Target, an acyl carrier protein from Segatella: MEEKVIELIARVLNVPTTEIDMDTEIGEPDEWDSLHNVEIISQLEKEFNVKITSDMIMDLEDVSDIVSLIEDLTE

Starting antibody Fv: VH: EVKLVESGGGLVQPGGSLSLSCAASGFTFSIYKMTWVRQPPGKALEWLALINLKKYGDTTEYSASVKGRFTISRDNSQSILYLQMNALRAEDSATYYCTRVRFLTDVFGYWGQGTTLTVSS VL: DIQMTQSPASLSVSVGETVTITCRATKNINNRLAWYQQKQGRSPQLLVYAASKLADGVPSRFSGSGSGTQFSLRINSLQSEDFGNYYCQHVDSLRSTFGGGTKLEIK

The predicted pose of the binder on its target:
């Protein structure tokens, strides 16, 4: 799961996957602006066939939280 | 598939010590809070301890019934949860379960099969 | 810690009946309540979270309701696989409390 989420984020941000890890904070990379964040959420919903609500988004701090959320929603 | 397997239960004399292990697989172990729950024979579930994530300093919480006697710990590199139990009493006799805490809801979504501790003379 | 009082302690009922199990919290816990089923000789399994939301794979004959301090689990048209023990749980980010349990037996 970790690898899939990291690859998705890197693809949307158009950066090498080596620039994204589990500790990367949401919005910390310059490329991770509000438009890209909306696209990341949209692509996560599509890729994993899940619904991510605004309340869930408010609780996310870093990539590890995104992985944990997706694992919970797909299990 | 998510899998939790407890081990280390057995027979111990009052005042003795025992360490339980919980082997985890099928998920990214290090990003989940983990907890121990026990159930004496024929009795209710009792939450015992919780360990948080490394990014929150691996902080721990204990129920009043075990605080000072039990220690929860984790090895994220091996995906193993531990419970060190000291000063054991007859009332600690139970089946012990490890559980994975869900990220947002804090409910216990996955449980192991349990390992049984008997504290007897 | 918040205490959870669960009732009844046991029920003896027939297949096809409808039952309601209740759980009362000593303080307002909003919707932070879960229900678990434990069949004889098995580990507990999550049934309901957030007081009323069914966990994946749980049959629609189960329903949870309530908020604040009073909560219920209702089982419509009991099946033979539904007999066992049921527990409510108050959930918090760091601590948790289970109710005393309800044993559901065949009459």
């Amino acid at each position: 799961m970790e690898e899939k989420v990291i690859e998705l984020i890197a693809r949307v941000l158009n950066v090498p996957t080596t620039e994204i890890d589990m500790d990367t904070e949401i919005g910390e990379p310059d490329e991770w602006d509000s438009l890209h964040n909306v696209e990341i959420i949209s692509q996560l919903e599509k890729e994993f066939n899940v619904k991510i609500t605004s309340d869930m988004i408010m609780d996310l701090e870093d990539v590890s939280d995104i992985v944990s959320l997706i694992e919970d929603l797909t299990e | 598939e998510v899998k939790l397997v407890e081990s280390g239960g057995g027979l111990v004399q009052p005042g003795g010590s025992l360490s339980l292990s919980c082997a985890a697989s099928g998920f990214t172990f290090s990003i989940y809070k983990m907890t121990w729950v026990r159930q004496p024979p024929g009795k209710a579930l009792e939450w015992l301890a919780l360990i948080n994530l490394k990014k929150y300093g691996d902080t721990t919480e204990y129920s009043a019934s075990v605080k000072g006697r039990f220690t929860i710990s984790r090895d994220n590199s091996q995906s193993i949860l531990y419970l060190q139990m000291n000063a054991l009493r007859a009332e600690d006799s139970a089946t012990y379960y490890c559980t994975r805490v869900r990220f947002l809801t804090d409910v216990f979504g996955y449980w192991g099969q349990g390992t049984t501790l008997t504290v007897s003379s | 810690d918040i205490q959870m009082t669960q009732s009844p302690a046991s029920l003896s009922v027939s297949v096809g009946e409808t039952v309601t199990i209740t759980c009362r919290a000593t303080k307002n816990i909003n919707n932070r309540l879960a229900w678990y089923q434990q069949k004889q000789g098995r580990s507990p399994q999550l049934l309901v979270y957030a007081a009323s939301k069914l966990a994946d794979g749980v049959p629609s004959r189960f329903s949870g309701s309530g908020s604040g301090t009073q909560f219920s689990l209702r089982i419509n048209s009991l099946q033979s696989e539904d007999f066992g023990n049921y527990y409510c749980q108050h959930v918090d980010s760091l601590r948790s409390t289970f109710g005393g349990g309800t044993k559901l037996e065949i009459k």

The site was an acidic, largely helical surface of the target. Asp62, Asp65, Glu71, Asp72 and Glu75 lay alongside Ser68 and the nonpolar side chains of Met56, Leu60, Val67 and Leu69. The antibody's contacts came from its heavy chain (HC), with none from the light chain (LC). Antibody residues carry a chain label here, and unlabeled residues belong to the target. Numbering is sequential along each chain.

In CDR-H1, HC Ile31 rested against Val67, while HC Tyr32 lay on Ser68 and hydrogen-bonded to Glu71. HC Lys55 of CDR-H2 paired with Asp62 and Asp65. In CDR-H3, HC Arg100 formed salt bridges with Asp72 and Glu75, HC Arg102 met Asp72, and HC Tyr110 touched Glu75. HC Phe103 and HC Leu104 covered the patch around Met56, Leu60 and Leu69.

All structures were modeled, and every effect on binding is a prediction drawn from them rather than a measurement.

## Trial 1: HC 32 and 103

With HC p.Tyr32Arg/p.Phe103Ile, computed binding went up sharply over the starting design. HC Arg32 stayed against Ser68 and replaced the tyrosine's hydrogen bond with salt bridges to Glu71 and Asp72. HC Ile103 gave up Leu60 but kept Asp65, Ser68, Leu69 and the backbone hydrogen bond to Asp72. Elsewhere, the HC Thr28 backbone bonded to Glu71, HC Ile31 reached Ser64, and HC Lys55 paired with Glu61.

Charge pairing and a more compact hydrophobic side chain may both have helped, but their shares could not be separated. This variant became the current lead.

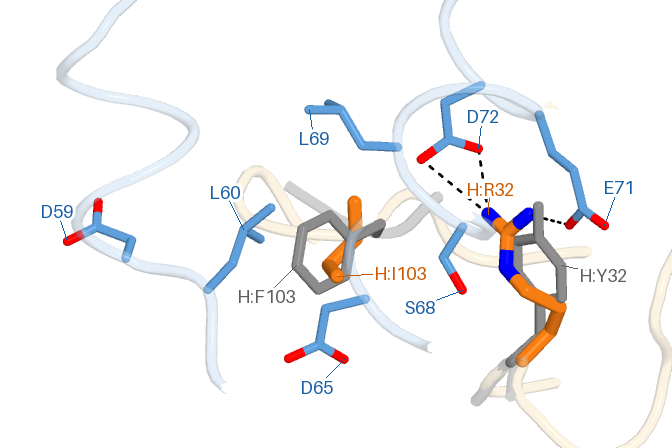
HC p.Tyr32Arg/p.Phe103Ile, with old side chains in gray, new ones in orange, and target residues including Leu69, Glu71 and Asp72 in blue. The close-ups each come from a single predicted structure, whose polar contacts are dashed; the text counts only contacts that most of the models share.

## Trial 2: HC 32 and 104

HC p.Arg32Tyr/p.Leu104Phe sent computed binding far down from the current lead. The complex could not be modeled reliably, so the new contacts were unknown. Tyrosine lacked the charge that had paired with Glu71 and Asp72, and a rigid ring may have fitted poorly where HC Leu104 had met Met56, Asp59 and Leu60.

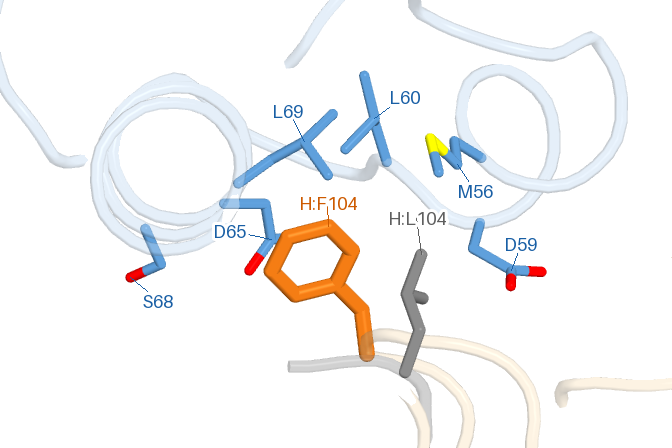
HC p.Leu104Phe near Met56, Asp59 and Leu60.

## Trial 3: HC 28 and 102

Computed binding went down steeply with HC p.Thr28Lys/p.Arg102Lys, and no dependable pose emerged. HC Thr28 had hydrogen-bonded to Glu71 through both backbone and side chain, while HC Arg102 had lain against Asp72 and paired with Glu75. Either change could have been responsible. Extra positive charge was evidently not enough, even on an acidic surface.

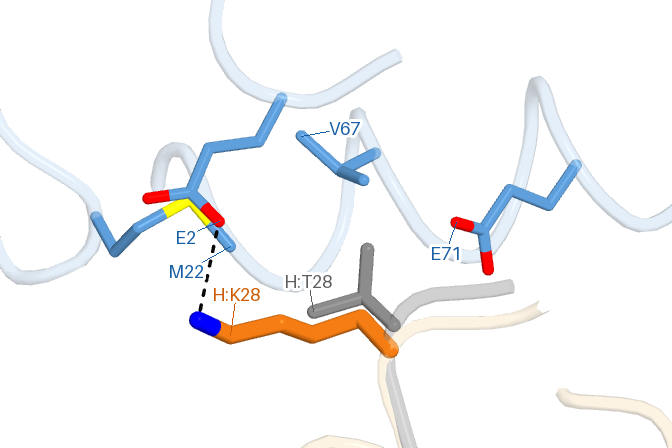
HC p.Thr28Lys with Glu2, Met22, Val67 and Glu71.

## Trial 4: HC 102

The single change HC p.Arg102Tyr brought computed binding down by a wide margin. The antibody's placement became uncertain, leaving only the old contacts as a guide. Tyrosine offered a flat surface that might lie against Asp72, but no charge for Glu75, which suggested that the arginine supplied more than bulk.

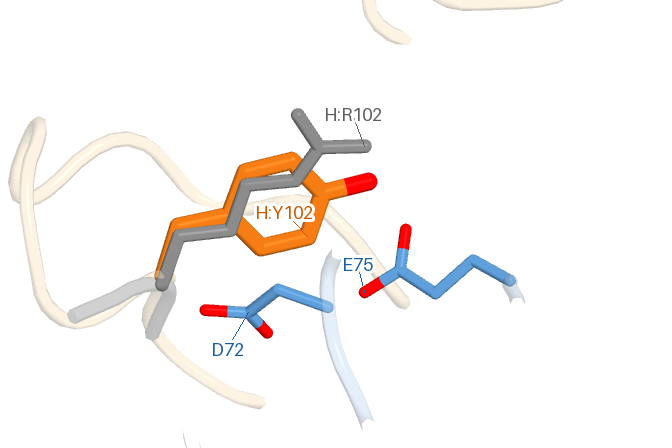
HC p.Arg102Tyr laid onto the earlier design's pose, beside Asp72 and Glu75.

## Trial 5: HC 32 and 103

After HC p.Arg32His/p.Ile103Phe, computed binding went down. HC His32 kept Ser68 but made a hydrogen bond to Glu71 in place of the salt bridges. HC Phe103 reached Leu60 and left Ser68. Although HC Tyr110 gained Glu75, HC Ile31 lost Ser64, and both HC Lys55 and HC Tyr56 let go of Glu61. Such scattered effects suggested a shift in how the antibody sat, attributable to neither change alone.

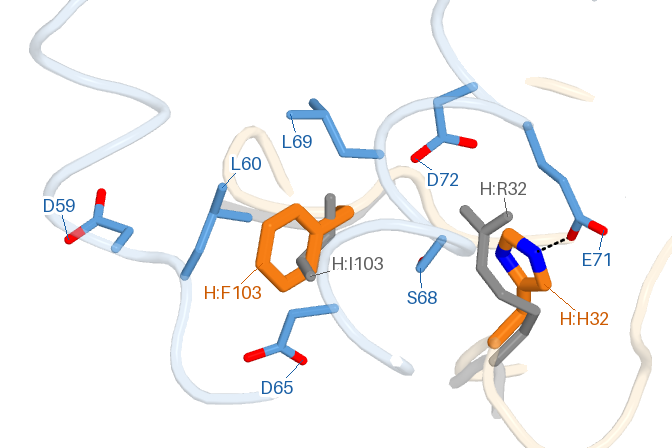
HC p.Arg32His/p.Ile103Phe with Leu60, Ser68, Glu71 and Asp72.

## Trial 6: HC 103

HC p.Ile103Asp drove computed binding sharply down. The isoleucine's packing against Asp65, Ser68 and Leu69 gave way to a hydrogen bond with Ser68, and the new carboxylate sat close to Asp72. HC Arg102 lost Glu75, and HC Leu104 lost Asp59 and Leu60. New hydrogen bonds from HC Arg32 and HC Arg102 did not compensate, probably because like charges now met where nonpolar surface had been covered.

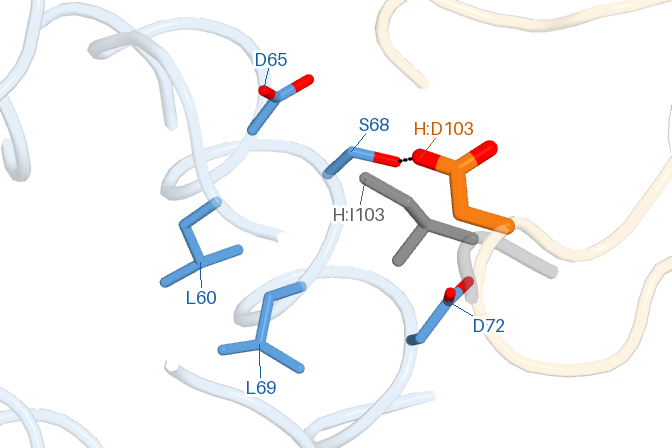
HC p.Ile103Asp among Leu60, Asp65, Ser68, Leu69 and Asp72.

## Trial 7: HC 32 and 103

With HC p.Arg32Lys/p.Ile103Val, computed binding went a long way down. HC Lys32 preserved the salt bridges to Glu71 and Asp72 and added hydrogen bonds to Ser68. HC Val103 kept Ser68 and its backbone bond but no longer reached Asp65 or Leu69. Contacts from other residues to Ser64, Asp59 and Glu75 also disappeared. The shorter reach of valine was a plausible cause, though it was not tested alone.

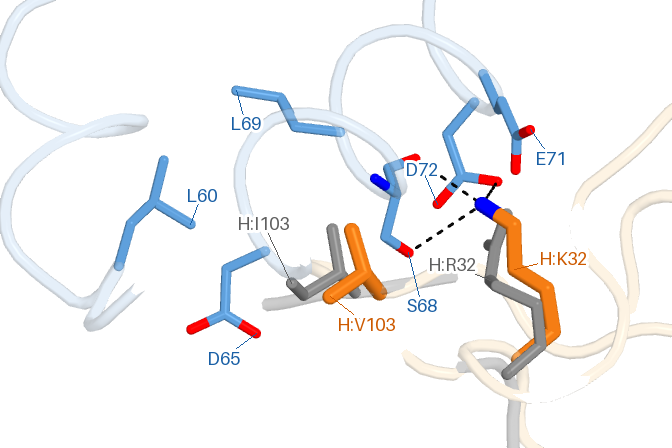
HC p.Arg32Lys/p.Ile103Val with Asp65, Ser68, Leu69, Glu71 and Asp72.

## Trial 8: HC 100 and 102

HC p.Arg100Lys/p.Arg102Val took computed binding down heavily and left the binding geometry unresolved. Both arginines had engaged Asp72 and Glu75. Lysine retained a charge without the broad hydrogen-bonding edge of a guanidinium group, and valine had neither charge nor length, so the hold on this acidic pair was probably weakened.

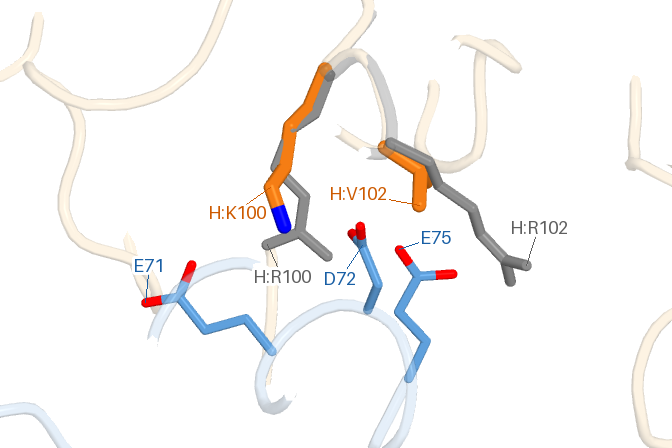
HC p.Arg100Lys/p.Arg102Val placed on the earlier design's pose, with Glu71, Asp72 and Glu75.

## Trial 9: HC 30

HC p.Ser30Asp left computed binding essentially unchanged. Neither serine nor aspartate made a persistent contact with the target, which may explain why a negative charge was tolerated here. The change was not kept, and the design from trial 1 remained the current lead.

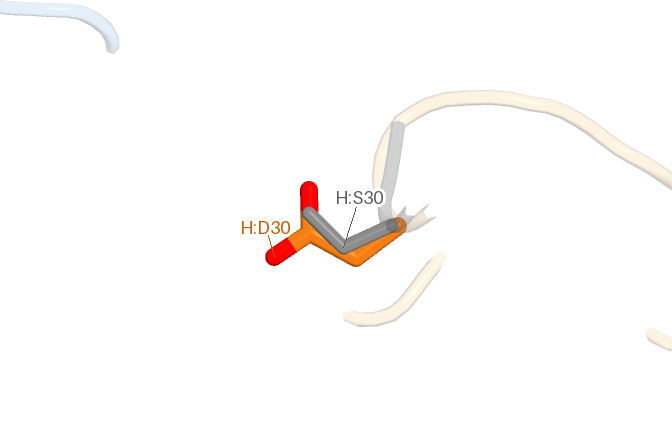
HC p.Ser30Asp, with no target residue near enough to be drawn.

## Trial 10: HC 103

Computed binding went far down with HC p.Ile103Asn, and the model gave no trustworthy arrangement of the partners. Asparagine is close to isoleucine in size and carries no charge. Repulsion was therefore unlikely to be the whole explanation for the earlier aspartate result: the surface formed by Asp65, Ser68 and Leu69 seemed to call for a nonpolar partner.

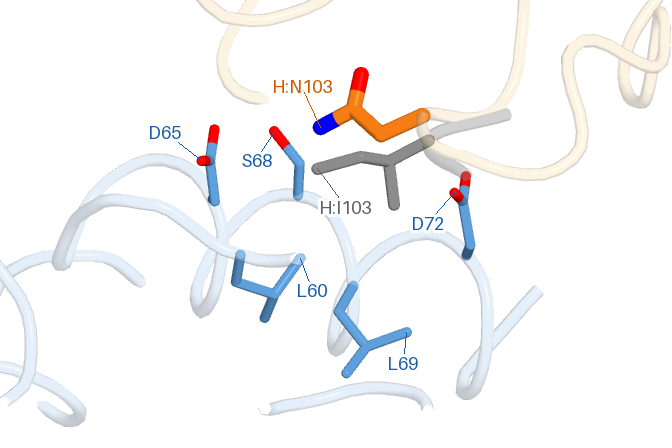
HC p.Ile103Asn overlaid on the earlier design's pose, near Asp65, Ser68 and Leu69.

## Trial 11: HC 103 and 109

For HC p.Ile103Phe/p.Gly109Ala, computed binding went down. HC Phe103 kept the isoleucine's contacts and added Leu60, while HC Ala109 lacked even the glycine's marginal contact with Glu75. HC Val2 reached Glu75, and new hydrogen bonds formed to the target backbone. However, the salt bridges from HC Lys55 to Glu61 and HC Arg102 to Glu75 broke, and HC Leu104 lost Leu60. The ring may have gained Leu60 at its neighbor's expense, although the alanine could also have contributed.

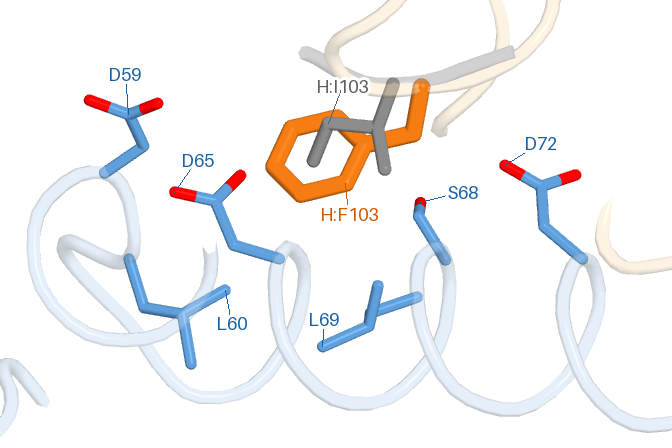
HC p.Ile103Phe with Leu60, Asp65, Ser68 and Leu69.

## Trial 12: HC 102 and 103

HC p.Arg102Lys/p.Ile103Phe pushed computed binding steeply down. HC Lys102 only grazed Asp72 and made no salt bridge to Glu75, although HC Val2 and HC Tyr110 now touched that residue. As in trial 11, HC Phe103 gained Leu60 while HC Leu104 lost it, and HC Lys55 lost Glu61. The drop exceeded those of the other trials that restored phenylalanine, suggesting that lysine was a poor substitute for HC Arg102.

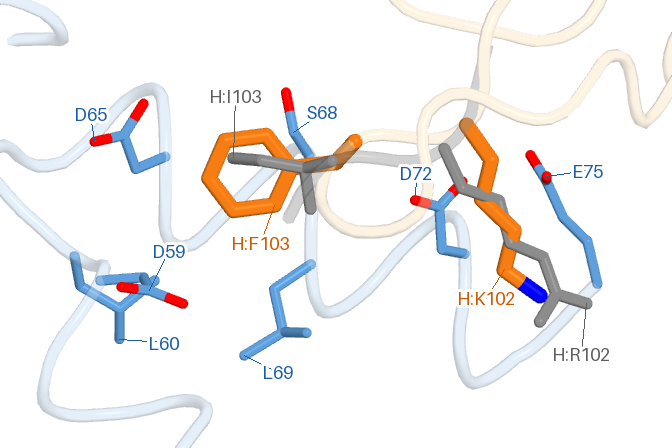
HC p.Arg102Lys/p.Ile103Phe with Leu60, Leu69, Asp72 and Glu75.

## Trial 13: HC 110

Computed binding went up with HC p.Tyr110Val. In the current lead the tyrosine had made no lasting target contact, whereas valine settled against Glu75. HC Phe27 also came to rest on Glu71, and HC Arg100 gained a hydrogen bond to that residue's backbone. The smaller side chain may have let this edge of the antibody approach more closely. The change joined those from trial 1 in the current lead.

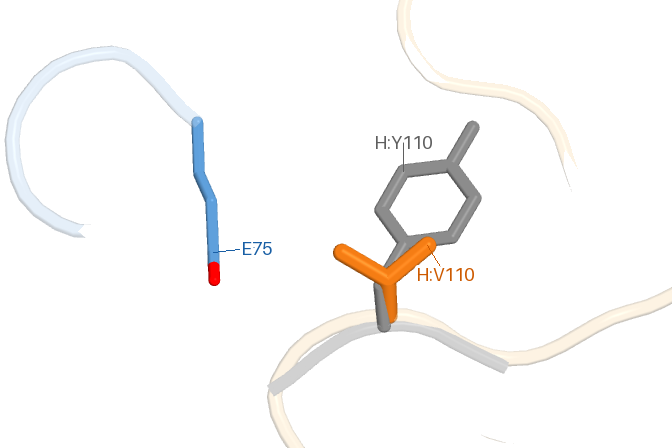
HC p.Tyr110Val beside Glu75.

## Trial 14: HC 32 and 104

Under HC p.Arg32Tyr/p.Leu104Asp, computed binding went down greatly, and no credible pose was found. Tyrosine again removed the charge facing Glu71 and Asp72. Aspartate introduced a carboxylate where leucine had covered Met56 and Leu60, with possible repulsion from Asp59. As in trial 2, the two effects could not be disentangled.

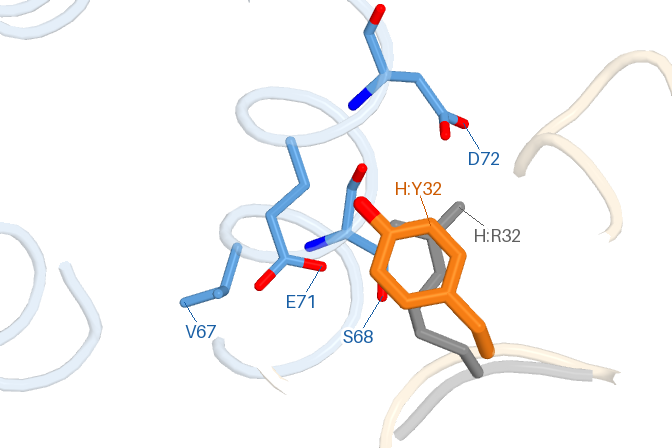
HC p.Arg32Tyr laid onto the earlier design's pose, with Val67, Ser68, Glu71 and Asp72.

## Trial 15: HC 30 and 32

HC p.Ser30Asp/p.Arg32His moved computed binding up. HC Asp30 still had no stable partner on the target. HC His32 lay against Ser68 and hydrogen-bonded to Ser68 and Glu71, giving up the arginine's salt bridges. HC Phe27 loosened from Glu71, and HC Ile31 lost Ser64.

These contacts did not readily explain the gain. The aspartate had been neutral alone, and the histidine had accompanied a loss when paired with HC Phe103, so the surrounding sequence probably mattered. Both changes entered the current lead.

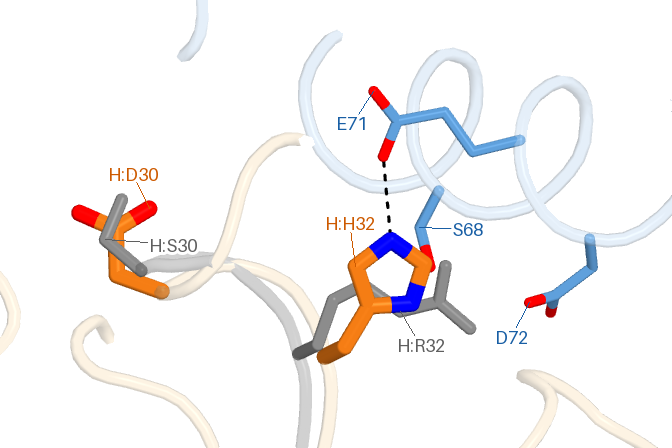
HC p.Ser30Asp/p.Arg32His with Ser68, Glu71 and Asp72.

## Trial 16: HC 102

With HC p.Arg102Asn, computed binding went sharply down, and the complex had no well-defined pose. A short, neutral amide was unlikely to lie along Asp72 and also reach Glu75. Like trial 4, this result isolated the predicted cost of replacing the arginine.

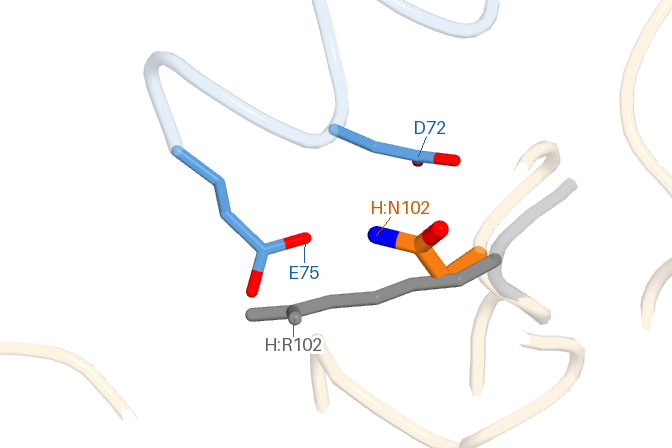
HC p.Arg102Asn set on the earlier design's pose, beside Asp72 and Glu75.

## Trial 17: HC 27 and 109

HC p.Phe27Val/p.Gly109Glu brought computed binding far down, with no reliable model of the interface. HC Phe27 had only brushed Glu71, and HC Gly109 had only brushed Glu75, so lost contacts explained little. Glutamate may have been repelled by Asp72 and Glu75, or either change may have disturbed the shape of its loop.

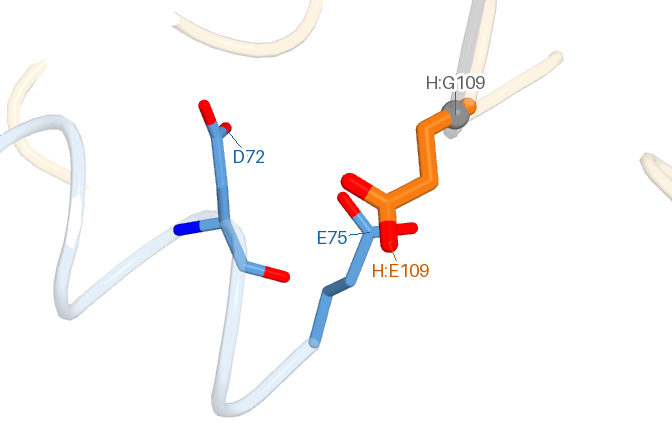
HC p.Gly109Glu superimposed on the earlier design's pose, with Asp72 and Glu75.

## Trial 18: HC 27

Computed binding went down steeply after HC p.Phe27Arg. The arginine lay against Glu71 without forming a salt bridge, and HC Arg100 lost its hydrogen bond to the Glu71 backbone. These modest differences hardly accounted for so large a drop. Phenylalanine at this position often supports the fold of CDR-H1, a role that would also fit trial 17.

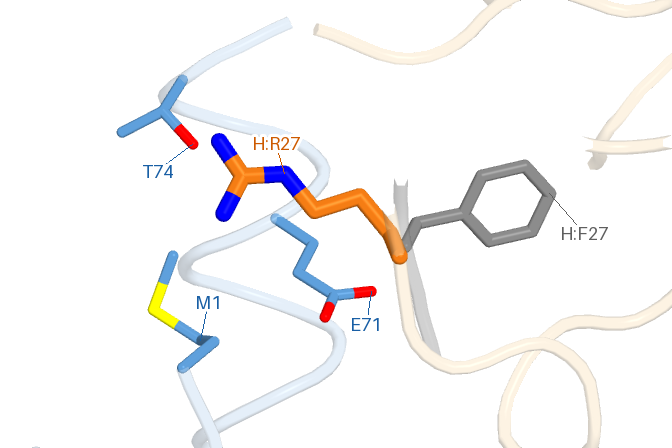
HC p.Phe27Arg with Met1, Glu71 and Thr74.

## The resulting design

The best design was that of trial 15, which carried HC p.Ser30Asp/p.Tyr32His/p.Phe103Ile/p.Tyr110Val and an unchanged LC. Its computed binding was far above that of the start, and its interface was predicted with confidence.

Final sequence: VH: EVKLVESGGGLVQPGGSLSLSCAASGFTFDIHKMTWVRQPPGKALEWLALINLKKYGDTTEYSASVKGRFTISRDNSQSILYLQMNALRAEDSATYYCTRVRILTDVFGVWGQGTTLTVSS VL: DIQMTQSPASLSVSVGETVTITCRATKNINNRLAWYQQKQGRSPQLLVYAASKLADGVPSRFSGSGSGTQFSLRINSLQSEDFGNYYCQHVDSLRSTFGGGTKLEIK

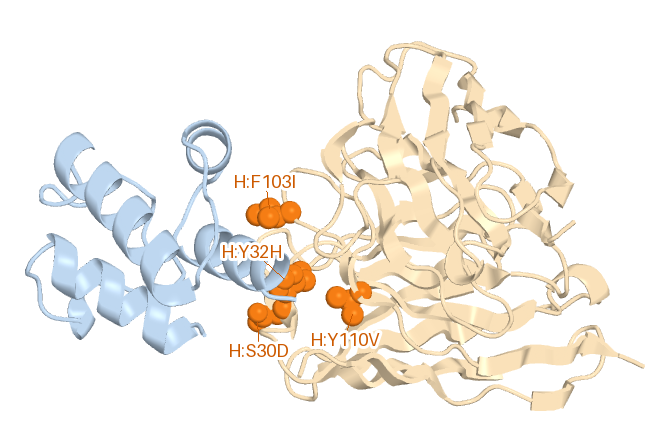
The whole final complex, with the target in pale blue, the antibody in pale orange, and side chains that differ from the start as orange spheres.

## What the target asked of a binder

The predictions favored a nonpolar center flanked by well-placed positive charges. At the center, isoleucine suited HC 103, covering Leu60, Asp65, Ser68 and Leu69 in the final model while its backbone bonded to Asp72. Beside it, HC Leu104 covered Met56, Asp59 and Leu60. On one flank, HC Arg100 and HC Arg102 held Asp72 and Glu75, with the clearest case for arginine at HC 102. On the other, HC Lys55 paired with Glu61, Asp62 and Asp65, and HC Tyr56 bonded to Glu61, though neither was varied.

Around this core, the models favored hydrogen bonds to Glu71 from HC Thr28 and HC 32, valine over tyrosine at HC 110, and a retained phenylalanine at HC 27. A salt bridge was not essential at HC 32, where histidine outperformed arginine in the company of HC Asp30, HC Ile103 and HC Val110.

The predictions argued most directly against replacing HC Arg102, putting a polar or acidic side chain at HC 103, or putting arginine at HC 27. Phenylalanine or valine at HC 103 and replacements at HC 28, 100, 104 and 109 also fared poorly, but were tried only alongside other changes. On this acidic target, computed binding appeared to depend more on the position and shape of each charged side chain than on net charge.